# Changing a minibinder against a Paraburkholderia S24 family peptidase

The starting design is an 82-residue minibinder that lays its third strand alongside a strand of its target, an S24 family peptidase from Paraburkholderia (possibly just one domain of it).

Target sequence: MTERYLSFPMPNNDMRPRIKAGEAVIYDTQGGAEPGDDVVIELVDGGFIVRELIARTDDGFRLKSYAPSAVGALPTARVAAVYPVVARARPAFMKEIEANQGVQS

Starting binder sequence: SEDDKLKALLISVLNASGSAVDVRLNVYDKNDEEIFELTKRIKSGEEVRIALFAKAKLFKGVYGRLTAASPNIIVTLEVVDV

All structures and binding effects here, however plausible, are computed rather than measured.

Binder Ile35, Glu37 and Thr39 form backbone hydrogen bonds with target Arg90, Arg88 and Val86, while acidic binder side chains pair with those arginines. The binder's fourth strand and the following loop rest against target Tyr5, Ile26 and a helix carrying Phe93, Glu96 and Ile97.

Each candidate changes the baseline, meaning the best design so far. Its changes carry forward only if it becomes the new baseline.

## 1. Val48Ala and Phe53Leu

On the binder's fourth strand, Val48 touches target Tyr5 and Phe53 touches target Ile97. What impact do Val48Ala and Phe53Leu have on predicted binding strength?

Result: Predicted binding strength falls sharply. The binder cannot be placed reliably, so its new contacts are unknown. Both side chains shrink, which may remove needed nonpolar surface, but their effects cannot be separated.

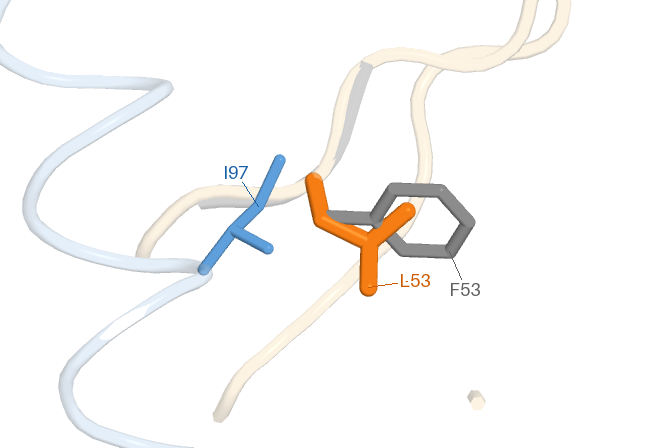
Phe53Leu near target Ile97, with the variant overlaid on the earlier design's position, the old side chain in gray, the new in orange and target residues in blue. These views use one predicted model apiece and draw its polar contacts as dashes; some don't hold up in repeat predictions, and the text doesn't count them.

## 2. Val48Leu

Binder Val48 rests against the ring of target Tyr5. Is Val48Leu predicted to strengthen or weaken binding?

Result: It is predicted to weaken it greatly. Leucine still meets Tyr5, but binder Ile50 loses target Ile26, and binder Lys40 moves away from target Asp28 and Arg4. The longer side chain probably disturbs a close fit that suits compact, strand-favoring valine.

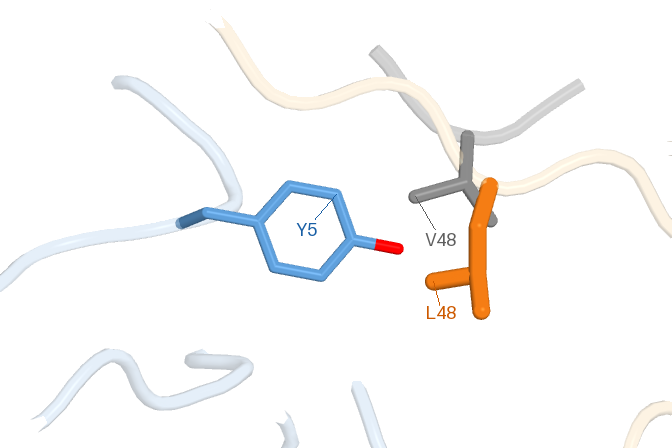
Val48Leu beside target Tyr5.

## 3. Phe53Trp

Binder Phe53 lies against Ile97 in the target helix. Is the Phe53Trp variant expected to bind worse than the baseline?

Result: No, it is predicted to be about equivalent. Tryptophan contacts target Lys95 instead, suggesting that a larger ring can find room here by trading one partner for another.

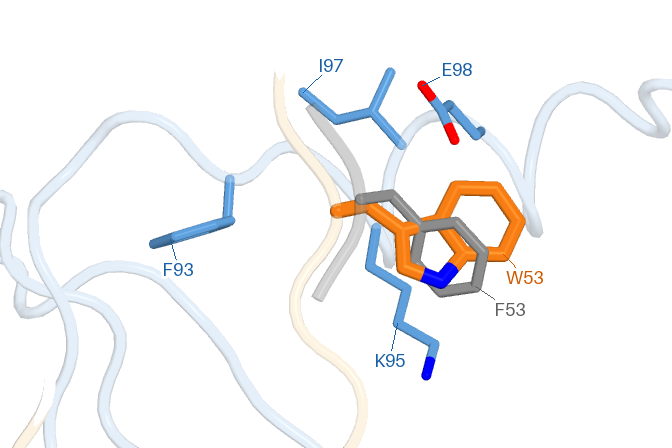
Phe53Trp with target Phe93, Lys95, Ile97 and Glu98.

## 4. Leu38Arg

Leu38, in the binder's third strand, sits against target Val86 and Ala87. What does Leu38Arg do to modelled binding?

Result: It weakens modelled binding severely, and no dependable arrangement of the complex emerges. Arginine likely forces a charge into a nonpolar patch right beside the paired strands.

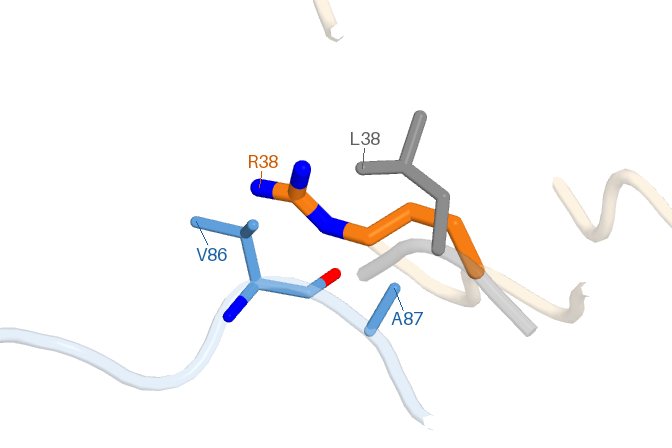
Leu38Arg with target Val86 and Ala87.

## 5. Glu34Tyr and Glu37Tyr

Binder Glu34, in a loop, and Glu37, in the third strand, both form salt bridges with target Arg88. How do Glu34Tyr and Glu37Tyr affect predicted binding strength?

Result: Predicted binding strength decreases. Tyr34 contacts target Ala89 and Arg90 and hydrogen-bonds to target Glu23, while Tyr37 keeps the backbone bond and side-chain contact with Arg88. The new contacts apparently fail to make up for leaving that arginine without its acidic partners.

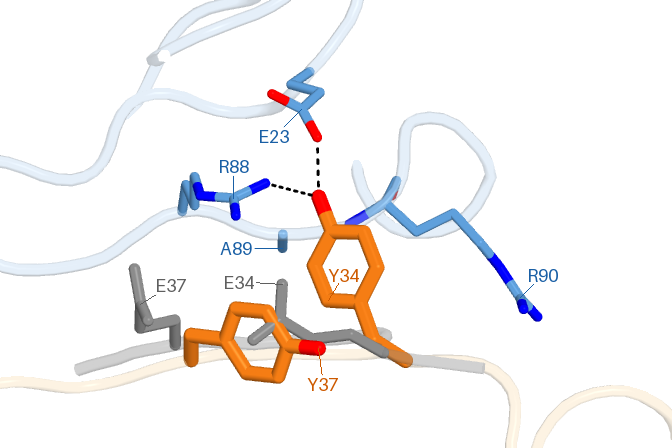
Glu34Tyr and Glu37Tyr with target Glu23, Arg88, Ala89 and Arg90.

## 6. Lys40Trp and Arg49Val

Binder Lys40, in the third strand, pairs with target Asp28 but also lies near the like charge of target Arg4. Binder Arg49, in the fourth, grazes target Tyr5. Should Lys40Trp with Arg49Val strengthen or weaken predicted binding?

Result: The pair is predicted to weaken it greatly, leaving the binder's position uncertain. Losing a salt bridge and adding a bulky ring could explain this, though Arg49Val may contribute too.

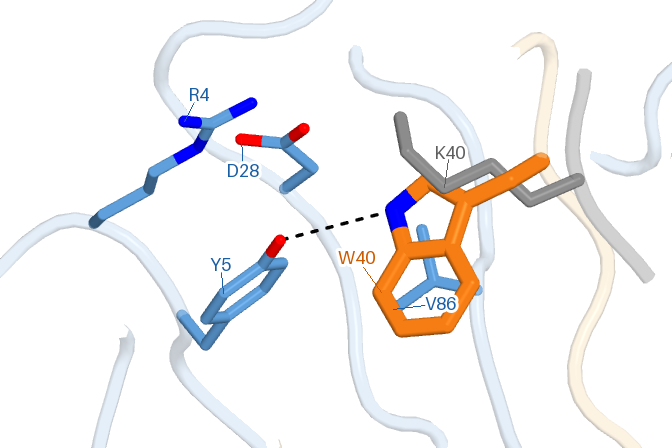
Lys40Trp with target Arg4, Tyr5, Asp28 and Val86.

## 7. Thr39Asn and Ala51Met

Binder Thr39 bonds through its backbone to target Val86, while Ala51, in the fourth strand, has no lasting target contact. Does the variant with Thr39Asn and Ala51Met bind worse than the baseline in the model?

Result: No, it is predicted to bind better, and it becomes the baseline. Asn39 keeps the backbone bond, and Met51 just brushes target Ile97. These contacts do little to explain the gain, and neither change can take the credit alone.

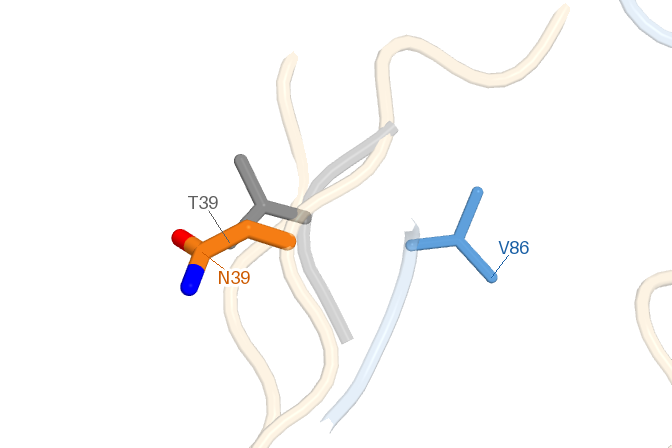
Thr39Asn beside target Val86.

## 8. Phe53Tyr

Binder Phe53 now touches target Glu96 and Ile97. What does Phe53Tyr do to predicted binding?

Result: Nothing notable; predicted binding holds steady. Tyr53 lies against target Lys95 and makes a backbone hydrogen bond with target Phe93. As with tryptophan, the exchange of contacts seems roughly even.

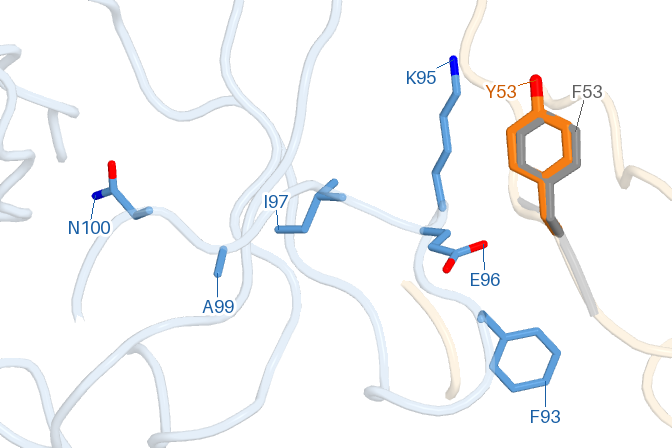
Phe53Tyr with target Phe93, Lys95, Glu96 and Ile97.

## 9. Leu52Ile

Leu52, in the binder's fourth strand, leans on target Phe93. What is the impact of Leu52Ile on computed binding strength?

Result: Computed binding strength is essentially unaffected. Ile52 only skims target Ala89, and binder Leu58 also loses Phe93. The contacts do not show why this costs so little, though isoleucine does preserve size and nonpolar character.

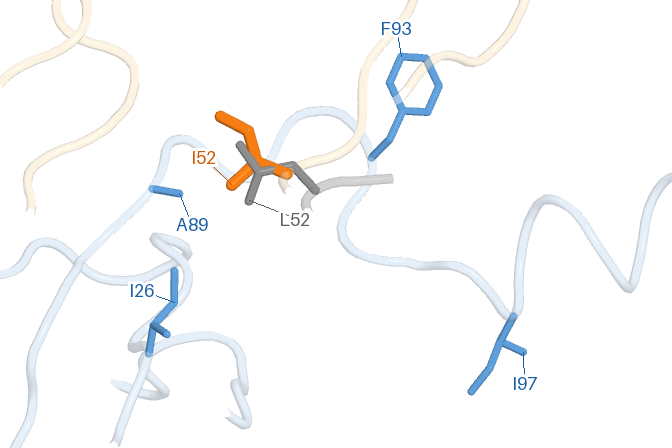
Leu52Ile with target Ile26, Ala89, Phe93 and Ile97.

## 10. Ile35His

Binder Ile35 bonds to the backbone of target Arg90, and its side chain meets Arg90 and Phe93. Is Ile35His predicted to strengthen or weaken binding?

Result: It is predicted to weaken it. Histidine keeps those contacts and binder Leu58 gains target Ala92, but binder Asp29 loses its salt bridge to Arg90 and binder Ala54 loses Phe93. A flat, polar ring probably fits this spot less well and displaces its neighbors.

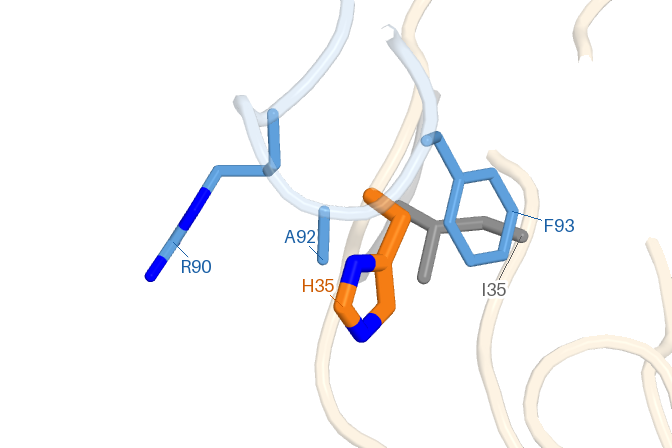
Ile35His with target Arg90, Ala92 and Phe93.

## 11. Phe36Met

Phe36, in the binder's third strand, presses against target Ile26 and Ala87. Is the Phe36Met variant expected to bind worse than the baseline?

Result: No, its predicted binding is better, and it becomes the baseline. Met36 contacts target Ile26 and Ala89, and the binder shifts. Its Lys40 leaves target Arg4, pairs with target Asp37 and touches Pro84, while its Lys43 pairs with target Glu34. Binder Ile35 and Leu38 give up some packing, but flexible methionine seems to allow a seating with better-matched charges.

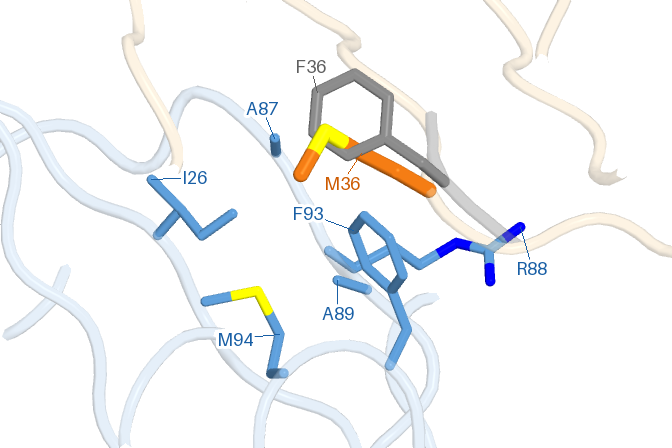
Phe36Met with target Ile26, Ala87, Arg88 and Ala89.

## 12. Phe53Tyr

In the shifted binder, Phe53 touches target Met1 and Gln101. What does Phe53Tyr do to modelled binding in this setting?

Result: Modelled binding stays about level. Tyr53 makes only glancing contact with target Glu96, Ile97 and Asn100, again suggesting that this ring needs no particular partner.

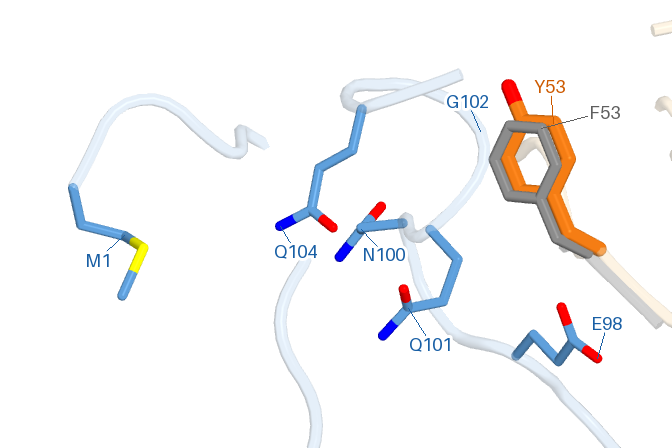
Phe53Tyr with target Met1, Asn100 and Gln101.

## 13. Ile50Lys and Phe53Leu

On the binder's fourth strand, Ile50 meets target Tyr5, and Phe53 meets target Met1 and Gln101. What impact do Ile50Lys and Phe53Leu have on predicted binding strength?

Result: Predicted binding strength drops steeply. Lys50 merely brushes target Glu3, and Leu53 skims the target helix. Binder Lys40 and Lys43 lose their salt bridges, with Lys40 back near target Arg4. A charge in place of nonpolar packing on Tyr5 is a plausible cause, but Phe53Leu may share the blame.

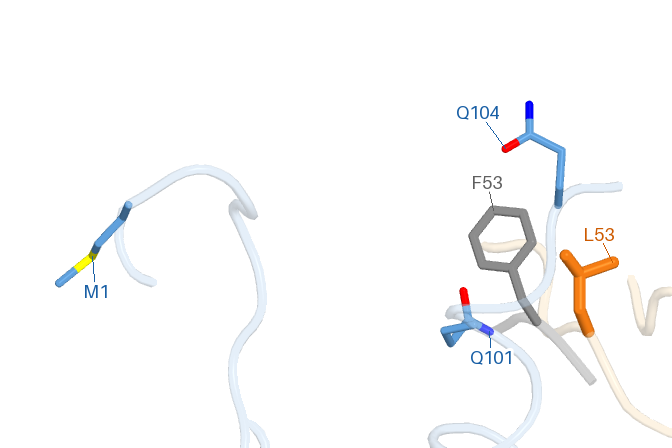
Phe53Leu with target Met1, Gln101 and Gln104.

## 14. Met36Phe and Met51Pro

Binder Met36 contacts target Ile26 and Ala89, while Met51 lightly touches target Gln101. Are Met36Phe and Met51Pro predicted to strengthen or weaken binding?

Result: They are predicted to weaken it greatly. Phe36 returns to target Ile26 and Ala87, Pro51 makes no consistent contact, and the lysine salt bridges gained in candidate 11 vanish. Phenylalanine appears to reverse the shift, and proline, lacking a backbone NH, may also disrupt the fourth strand.

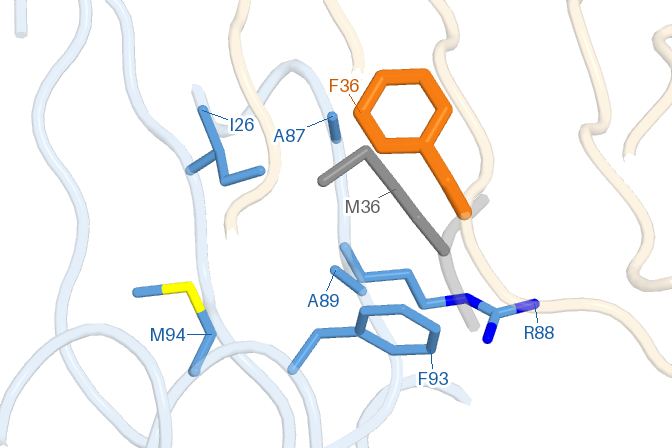
Met36Phe with target Ile26, Ala87, Arg88 and Ala89.

## 15. Val48Ala and Ile50Gln

Binder Val48 and Ile50 both rest on target Tyr5, and Val48 also reaches target Val86. Does the variant with Val48Ala and Ile50Gln bind worse than the baseline in the model?

Result: Yes, it is predicted to be far worse. Ala48 loses regular contact with the target, although Gln50 still meets Tyr5. Binder Lys40 also leaves target Asp37 and Pro84. Making this patch both smaller and more polar probably loosens it.

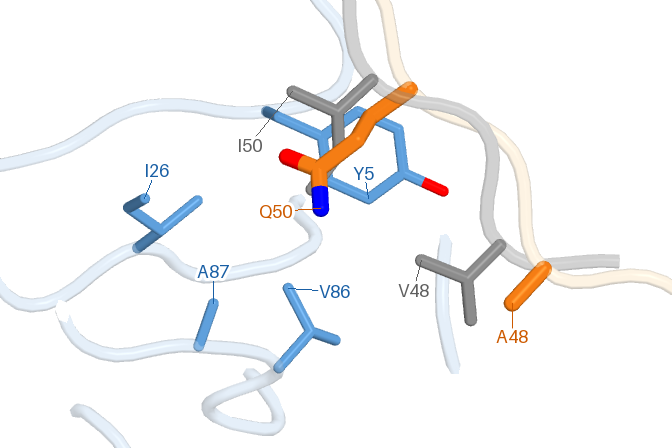
Val48Ala and Ile50Gln with target Tyr5, Ile26, Val86 and Ala87.

## 16. Glu34Trp

Binder Glu34 forms a salt bridge from its loop to target Arg88. What does Glu34Trp do to predicted binding?

Result: Predicted binding hardly moves. Trp34 spreads over target Arg88, Ala89 and Arg90 and makes a backbone hydrogen bond to Arg90, while binder Lys40 loses target Pro84 and Val48 loses target Tyr5. The ring's packing may offset these losses. Unlike in candidate 5, binder Glu37 also remains to pair with Arg88.

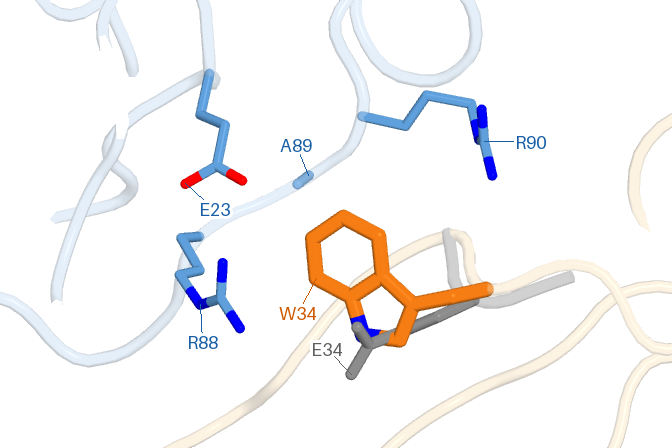
Glu34Trp with target Glu23, Arg88, Ala89 and Arg90.

## 17. Lys55Asn and Leu58Trp

Binder Lys55, in the fourth strand, grazes target Asn100, and Leu58, in the next loop, nestles against target Phe93, Glu96 and Ile97. How do Lys55Asn and Leu58Trp affect computed binding strength?

Result: Computed binding strength decreases. Asn55 brushes Glu96, while Trp58 touches Phe93 and hydrogen-bonds to Glu96. Both Trp58 and binder Phe59 are now out of contact with Ile97. The large ring may crowd the helix, although neither change is tested alone.

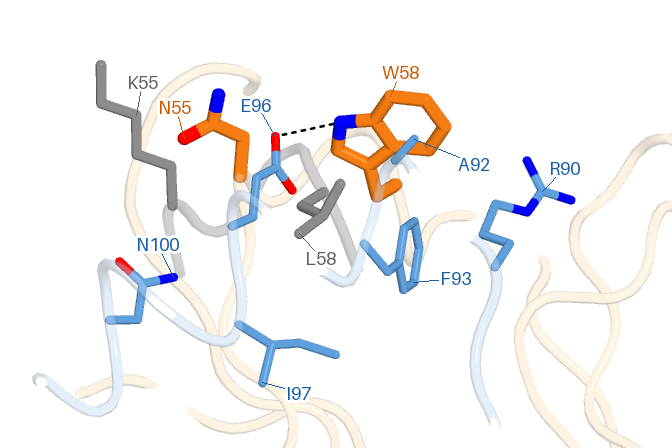
Lys55Asn and Leu58Trp with target Phe93, Glu96, Ile97 and Asn100.

## 18. Leu6Ile and Leu52Gln

Leu6, in the binder's first strand, touches target Asn100, and Leu52 lies against target Phe93 and Ile97. Should Leu6Ile with Leu52Gln strengthen or weaken predicted binding?

Result: The pair is predicted to weaken it sharply. Ile6 meets target Met94, and Gln52 only skims target Ile26 and Ala89. Binder Leu58 and Phe59 lose helix contacts too. Since isoleucine is tolerated at position 52, glutamine's polarity is a likely problem, but Leu6Ile cannot be cleared.

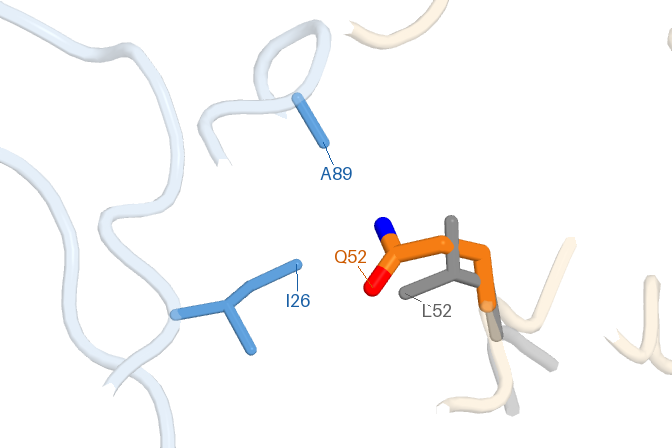
Leu52Gln with target Ile26 and Ala89, the old binder overlaid on the new position.

## 19. Glu33Asp

Binder Glu33 reaches from a loop to form a salt bridge with target Arg90. Is the Glu33Asp variant expected to bind worse than the baseline?

Result: No, it is predicted to be about equivalent. The shorter aspartate keeps no stable target contact, suggesting that this salt bridge adds little.

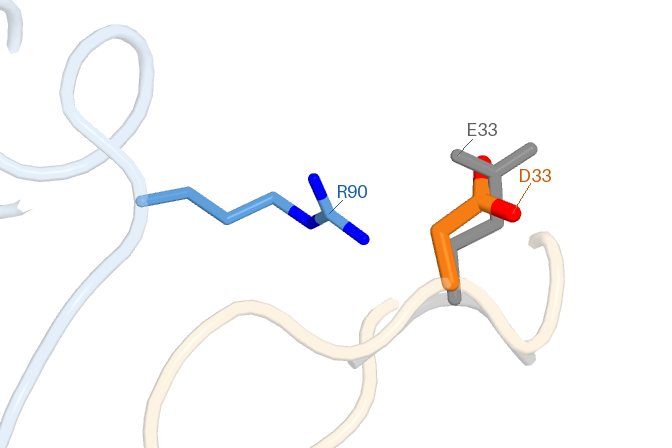
Glu33Asp near target Arg90.

## What the predictions favor for this target

The best design is candidate 11, carrying Phe36Met, Thr39Asn and Ala51Met. It is predicted to bind far better than the starting design, and its interface is modelled with confidence.

Final binder sequence: SEDDKLKALLISVLNASGSAVDVRLNVYDKNDEEIMELNKRIKSGEEVRIMLFAKAKLFKGVYGRLTAASPNIIVTLEVVDV

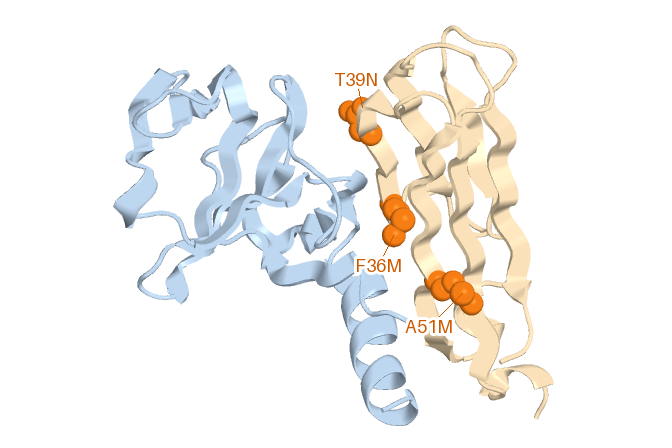
The final complex, with the target in pale blue, the binder in pale orange and side chains that differ from the start as orange spheres.

The predictions favor a binder strand whose positions 35, 37 and 39 bond to the backbone of target Arg90, Arg88 and Val86. Along it, they prefer isoleucine to histidine at 35, methionine to phenylalanine at 36, and leucine to arginine at 38. Asn39 and Met51 help as a pair, for unclear reasons.

They also favor nonpolar side chains of the right size on either side: binder Val48 and Ile50 against target Tyr5, and Leu52, Leu58 and Phe59 against target Phe93 and Ile97. Charged support comes from binder Lys40 and Lys43, facing target Asp37 and Glu34, and from an acid such as binder Glu37 facing target Arg88. There is latitude for aspartate at binder position 33, tryptophan at 34, isoleucine at 52 and other aromatic rings at 53.

The clearest things to avoid are a charge at binder position 38 and the longer leucine at 48. With less certainty, because the evidence comes from paired changes, the predictions also argue against polar residues at 50 or 52, alanine at 48, proline at 51, leucine at 53, tryptophan at 40 or 58, and removing both acids beside target Arg88.